# Side-chain recognition between a minibinder and a bacterial cupin

The target was a bacterial cupin.

Target sequence: MLCCLCVLLRAFTSHAQGLPDNKFGDIYSENIKWSPFPAFPPEARLAILVGEPQKNGPYVIRVRVPAGVILRPHIHPENRIYTVISGVFYIGIGEKFDASKLTAYPPGSVVVLPGNTPHFHWAKSGSYETQVTANGPLGISYVNPEDDPRNKNKQPENVH

Starting minibinder: GVTEQDLKFIKKLNIPELIHTTNQILDMIKEITDPEEKANLKAIAAALIEVLKQKIEEARAQQ

A model of the two together, with the target as the first chain:
């Protein structure tokens, strides 16, 4: 009976959590756990490295975006610091997608994005991977609600 | 062009995701006027389509 409870509790707590931000720890790159993120296009992948992005406190995530994928204009309430890990990160500021406003950031670049700044990304020249450091809670809202992947799954025409 | 890292990420996509990204690129190509950018996007679309074909064939082979 006790062993069954321990197994069930372990399964219940198996959701991905990042390292605590107040204890020594490490994650080697080959051990990063990637998953879809509901607020991103379904092609994108997110990994939690440090903290719990849904809660108050520091977080570190990794975001991987395949070649050609667009993240349409959206807003985060929290300040975010992007470090480009691989590929070229194209980011533009504004409420409308405009490829002419994209700035290219190669690996090693750092981009500071103040909270509540509308912006968009495009994997225009290939896949890219960024690391984001911020203080949670992580929030995201799309400038146009029709661009929100969380909303598209509710329409009857998309059930086919 | 399309790198090995691009292909690695593309190969992890499922069939609906491959279709969705391919359609977005084909729509965006119509709006791109710079020839070099258009050629890069065509190469990405071609890679997506090739992987899509492979996954469809794999799905049929498992029937």
């Amino acid at each position: 009976m006790l062993c069954c409870l321990c197994v069930l509790l372990r399964a219940f707590t198996s959701h991905a959590q990042g390292l605590p931000d107040n204890k020594f720890g490490d994650i080697y790159s080959e051990n990063i756990k990637w998953s879809p993120f509901p607020a991103f296009p379904p092609e994108a992948r997110l990994a939690i490295l440090v903290g719990e992005p849904q809660k108050n406190g520091p977080y570190v995530i990794r975001v991987r975006v395949p070649a050609g994928v667009i993240l349409r204009p959206h807003i985060h309430p929290e300040n975010r610091i992007y470090t480009v890990i691989s590929g070229v990160f194209y980011i533009g500021i504004g409420e409308k997608f405009d490829a002419s406003k994209l700035t290219a950031y190669p690996p090693g670049s750092v981009v500071v994005l103040p909270g509540n700044t509308p912006h968009f990304h495009w994997a225009k020249s290939g896949s890219y991977e960024t690391q984001v450091t911020a203080n949670g809670p992580l929030g995201i809202s799309y400038v146009n609600p029709e661009d929100d992947p969380r909303n598209k799954n509710k329409q009857p025409e998309n059930v086919h | 062009g399309v790198t090995e890292q691009d292909l690695k990420f593309i190969k992890k996509l499922n069939i609906p995701e491959l279709i969705h990204t391919t359609n977005q690129i084909l729509d965006m190509i119509k709006e791109i006027t710079d020839p070099e950018e258009k050629a890069n996007l065509k190469a990405i679309a071609a890679a997506l389509i090739e992987v899509l074909k492979q996954k469809i064939e794999e799905a049929r082979a498992q029937q």

All structures and binding outcomes described here were predicted by computation, and none was measured.

## E17Q

The mutation E17Q, in helix 2 of the binder, was computed to be strongly unfavorable. In the starting design, which served as the first template, E17 lay against target P42 and E43 and formed a salt bridge with target R45. Glutamine kept the size and removed the charge, but the variant could not be placed reliably, leaving the cause uncertain.

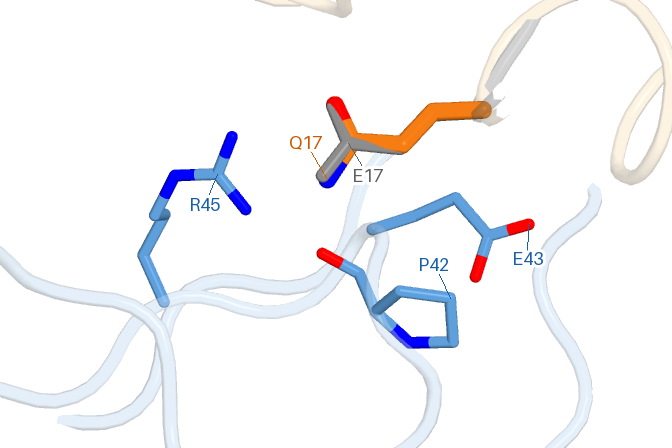
E17Q overlaid on the template's pose, with the old side chain gray, the new one orange and target P42, E43 and R45 blue. In every panel, a dashed line is a polar contact in that particular model; the text follows the consensus of the predictions, so the two can differ.

## Q24I

Q24I, further along helix 2, was computed to be unfavorable. The glutamine had only grazed target I70 and R72. No dependable binding pose emerged with isoleucine, so the contacts offered no explanation.

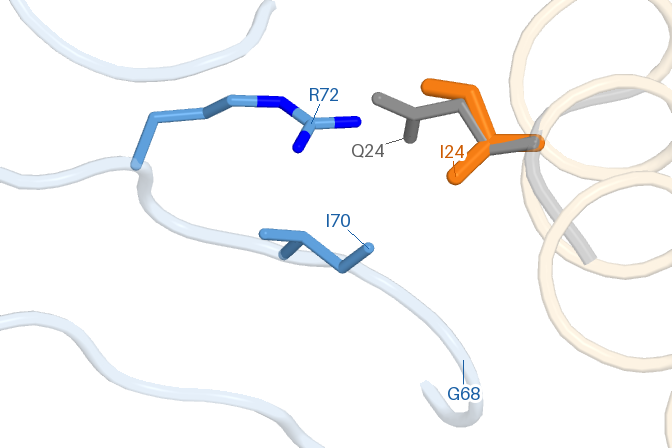
Q24I overlaid on the template's pose, near target G68, I70 and R72.

## E17Y

For E17Y, the computed effect was strongly unfavorable. The variant's placement was uncertain, although a rigid aromatic ring may have been hard to fit where glutamate had met target P42 and E43.

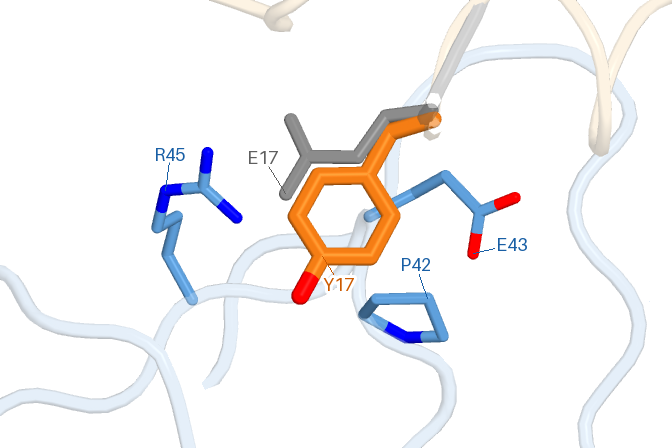
E17Y superimposed on the template's pose, with target P42, E43 and R45.

## E17K

The charge reversal E17K was computed to be strongly unfavorable. Lysine would have brought a positive charge near target R45, the glutamate's former partner. Repulsion was plausible, but there was no trustworthy pose to confirm it.

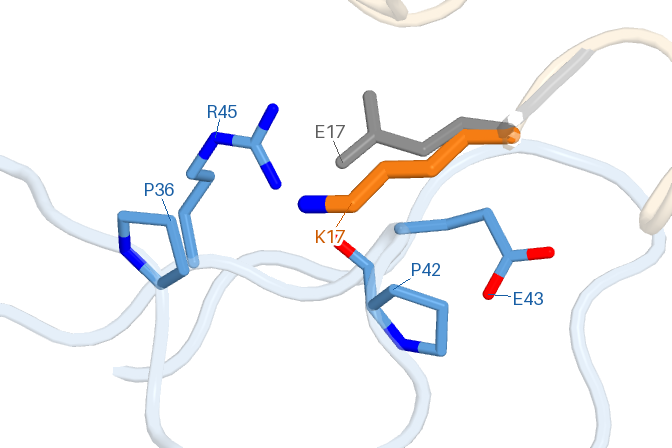
E17K laid onto the template's pose, with target P36, P42, E43 and R45.

## H20Y

H20Y, in helix 2, was computed to be highly unfavorable. Histidine had rested against target E43 and hydrogen-bonded to it. The larger tyrosine ring may have fitted poorly there, though the complex was too uncertain to tell. The starting design remained the template.

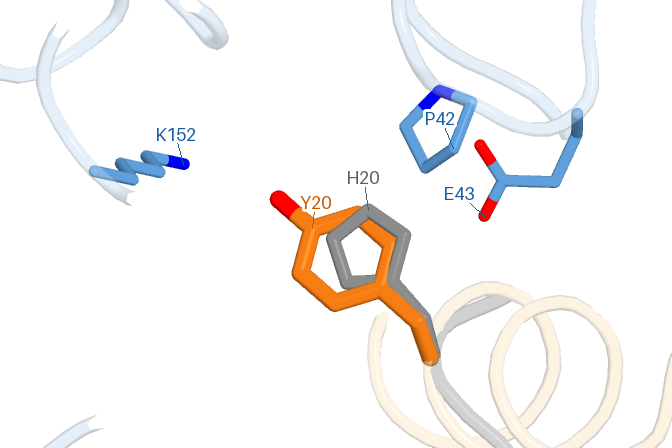
H20Y overlaid on the template's pose, with target P42, E43 and K152.

## F9M and I25Q

Together, F9M in helix 1 and I25Q in helix 2 were computed to be strongly favorable, and this variant became the template. M9 kept the phenylalanine's contacts with target R64 and S127 and also reached V65 and P66, suggesting that a flexible chain followed this surface better than a flat ring. I25 had rested on target G68, whereas Q25 only brushed G68 and W122.

Elsewhere, binder L41 gained contact with target K124, and binder I44 with target S125. Binder D6 left target A67, and binder E17 lost its salt bridge in this model. The benefit could not be assigned to either mutation alone.

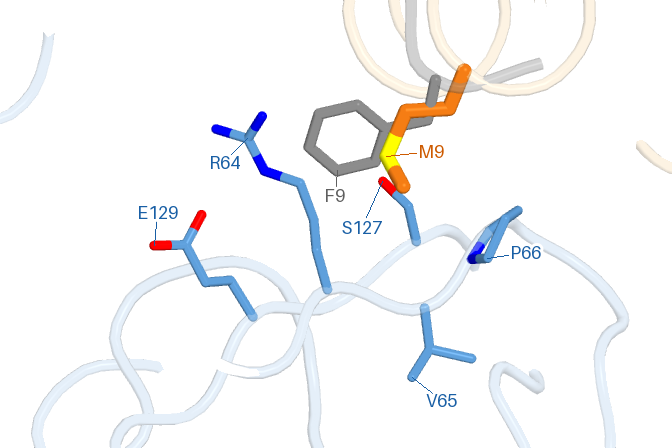
F9M beside target R64, V65, P66, S127 and E129.

## M28W

On the new template, M28W in helix 2 was computed to be strongly unfavorable. Methionine had nestled against a hydrophobic patch formed by target I70, F97 and W122. Tryptophan exchanged target I70 for A99, and binder I32 lost contact with target W122. The bulky indole probably disturbed the fit around this patch.

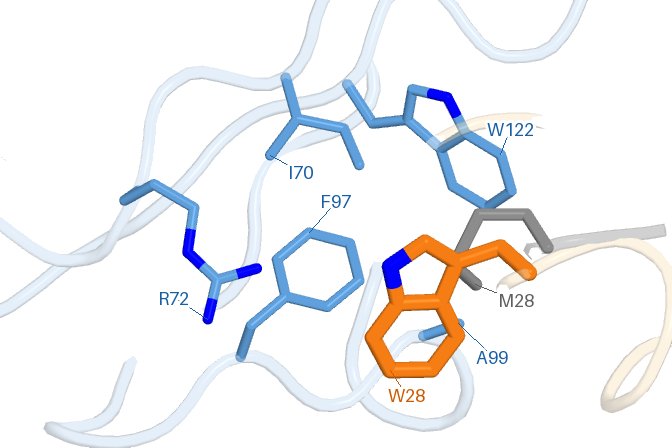
M28W among target I70, R72, F97, A99 and W122.

## K12E

K12E, in helix 1, was computed to be favorable and was carried forward. The template's lysine had no consistent partner, and glutamate only skimmed target R45, so direct contacts explained little. A negative charge may have better suited the neighborhood of target R45 and R64.

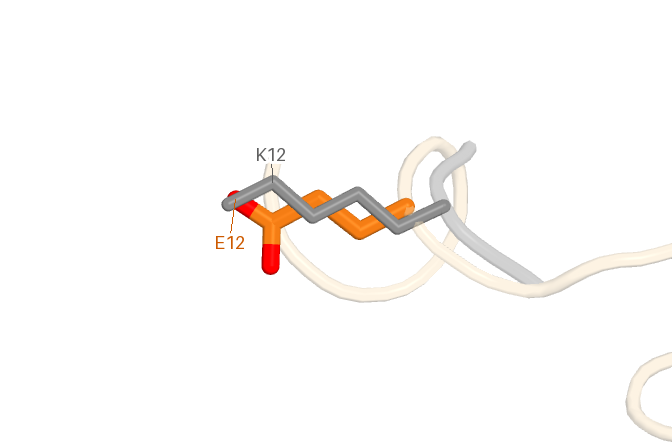
K12E, with no target residue near enough to be drawn.

## L41A

Shortening a helix 3 side chain through L41A was computed to be strongly unfavorable. Leucine had leaned on target W122, while alanine made only glancing contact with target K124. Binder Q25 gained hydrogen bonds to target W122 and the K124 backbone, but these apparently could not replace the lost nonpolar packing.

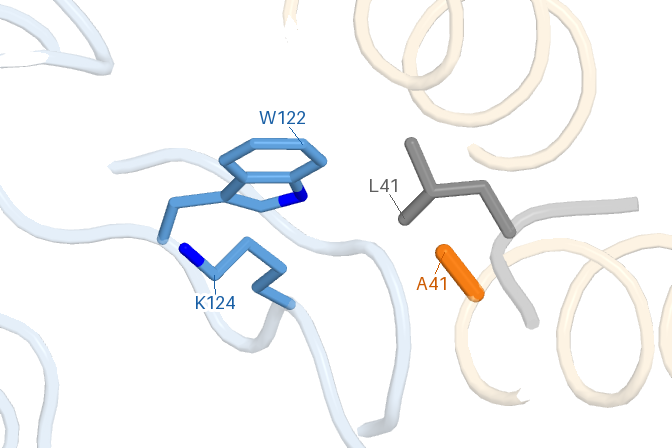
L41A next to target W122 and K124.

## I10V and H20R

The pair I10V and H20R was computed to be about neutral and was not retained. In helix 1, valine gave up the isoleucine's faint contact with target A67. Arginine replaced the histidine's hydrogen bond and packing at target E43 with a salt bridge. This may have been an even trade, although opposing effects of the two mutations could not be excluded.

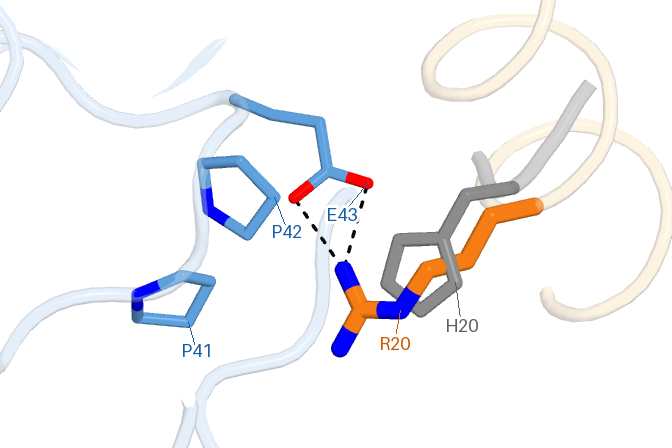
H20R with target P41, P42 and E43.

## E17M

E17M was computed to be favorable and joined the template. Methionine preserved the packing against target P42 and E43 but gave up the salt bridge to R45, which had reappeared in the preceding template. Binder H20 also lost its hydrogen bond to target E43.

Neither polar interaction therefore seemed essential. A flexible, nonpolar chain may have suited the proline surface at less cost in shed water. Glutamine, tyrosine and lysine had been tried on the starting design, so the comparison with them was indirect.

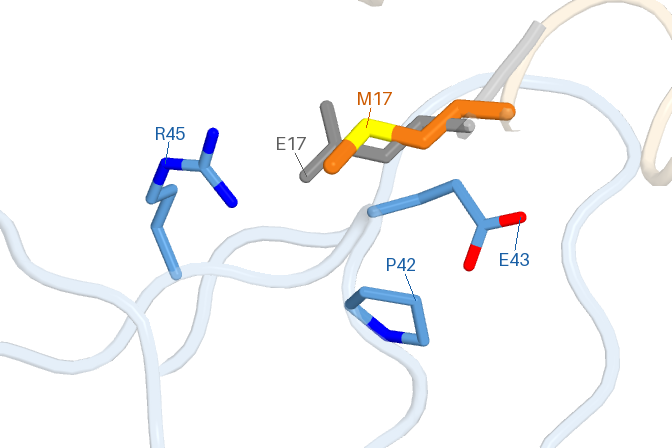
E17M beside target P42, E43 and R45.

## L41F

The computed effect of L41F was strongly unfavorable. Leucine in this template touched both target W122 and K124, whereas phenylalanine kept only W122. Shape appeared to matter here as well as hydrophobicity.

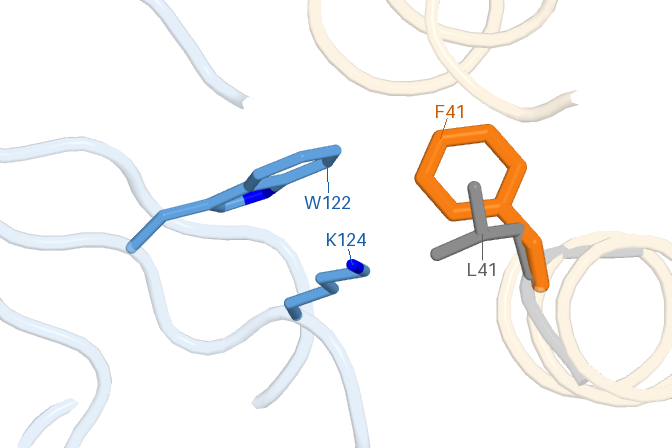
L41F with target W122 and K124.

## M28W on the template carrying E12 and M17

In this background, M28W was again computed to be strongly unfavorable. Tryptophan met target A99 in place of I70, and binder I32 parted from target W122. The recurrence pointed to a local packing problem that the intervening mutations had not relieved.

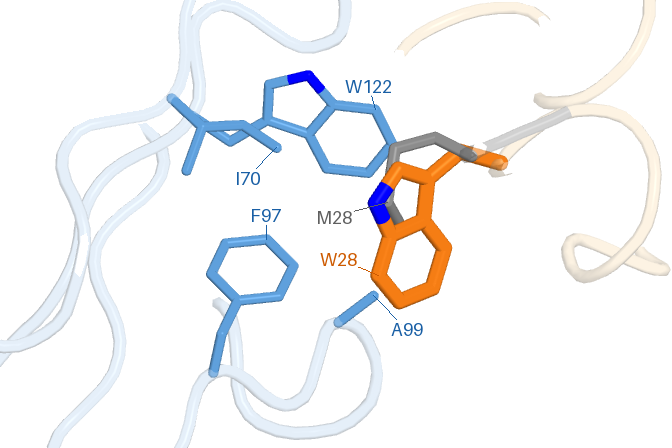
M28W beside target I70, F97, A99 and W122.

## L13M and M28L

Combining L13M, in the loop after helix 1, with M28L was computed to be unfavorable. Both positions kept their target partners: E43 and P66 for M13, and I70, F97 and W122 for L28. Binder M9, however, lost target V65 and S127. A subtle change in seating may have been responsible, arising from either mutation or both.

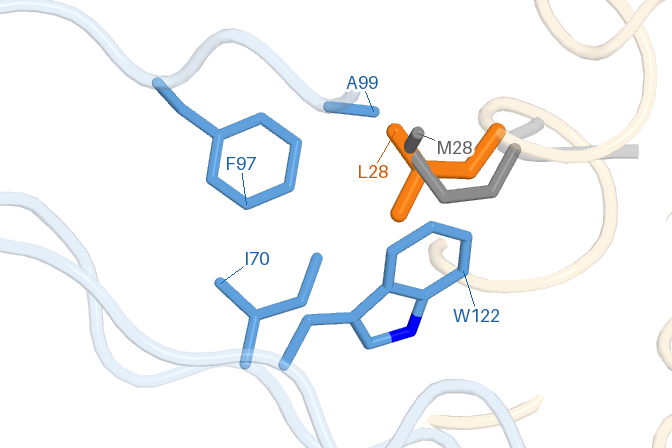
M28L among target I70, F97, A99 and W122.

## L13V and Q25I

L13V with the reversion Q25I was computed to be strongly unfavorable. Valine kept target E43 but exchanged P66 for P42, I25 returned to target G68, and the binder shifted on the target.

In the new pose, binder M9 met target R45, binder E12 formed a salt bridge with that arginine, and binder T21 pressed against target E43. These gains seemed insufficient to offset the losses: binder D6 gave up target G126 and its hydrogen bond to the S127 backbone, and binder M9 left target V65.

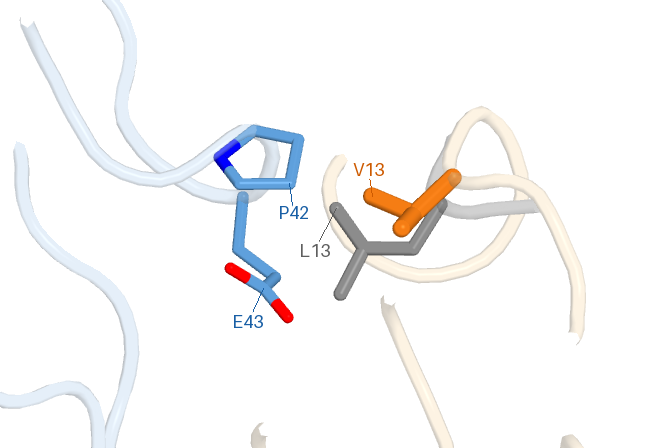
L13V near target P42 and E43, with the template overlaid on the new pose.

## L41M

L41M was computed to be highly unfavorable. Like phenylalanine, methionine retained target W122 and lost K124. With smaller, aromatic and unbranched replacements all disfavored, leucine's branched shape seemed the best match among those tried.

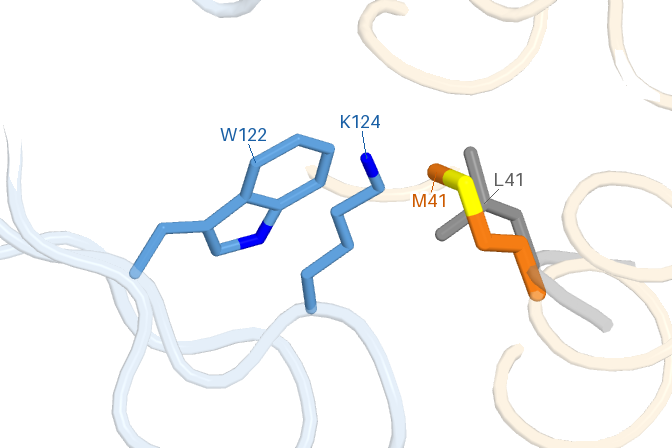
L41M alongside target W122 and K124.

## I10V and L13V

The variant carrying I10V and L13V was computed to be strongly unfavorable. The pose shifted, and V13 traded target P66 for P42, leaving binder V10 and D6 to contact P66. Binder E12 again paired with target R45 and binder T21 met target E43, while D6 and M9 suffered the same losses as in the earlier shifted pose.

L13V was common to both shifted variants, suggesting that leucine's reach to target P66 helped hold helix 1 in register, although that mutation was never tested alone.

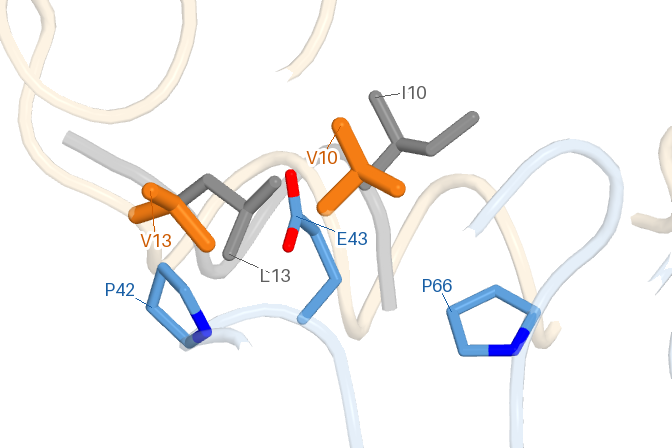
L13V and I10V near target P42, E43 and P66, with the template overlaid on the new pose.

## I32M

I32M, in the loop between helices 2 and 3, was computed to make little difference, and the template was kept. Methionine lost the isoleucine's contact with target W122 and only grazed K124, implying that this contact contributed little by itself.

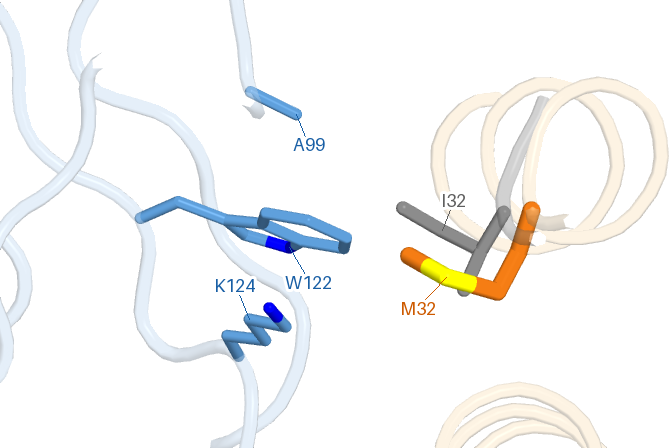
I32M with target A99, W122 and K124.

## The resulting design

The best design carried F9M, K12E, M17 in place of E17, and I25Q, a combination computed to be strongly favorable relative to the start, with a confidently predicted interface.

Final minibinder: GVTEQDLKMIKELNIPMLIHTTNQQLDMIKEITDPEEKANLKAIAAALIEVLKQKIEEARAQQ

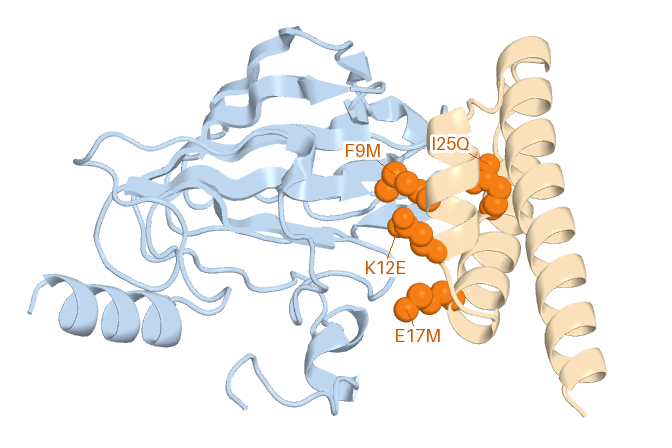
The whole final complex, with the target pale blue, the binder pale orange and the side chains that differ from the start as orange spheres.

## What the predictions favored

The predictions favored closely fitted aliphatic side chains. Binder M28 covered target I70, F97 and W122, binder L41 spanned target W122 and K124, and binder L13 linked target E43 and P66. Methionine suited position 17, against target P42 and E43, and, in combination with Q25, position 9, along target R64 to P66. Among polar residues, glutamate was preferred to lysine at position 12. Binder D6 and T21 hydrogen-bonded to target S127 and E43, respectively, and binder E37 paired with target K124, although these three positions were never varied.

The predictions argued against tryptophan at binder position 28, tyrosine at 20, isoleucine at 24, and alanine, phenylalanine or methionine at 41. They also disfavored glutamine, tyrosine or lysine at 17, and probably valine at 13. Added bulk or new polar contacts did not appear to compensate for disturbed packing around target W122 or for a displaced helix 1.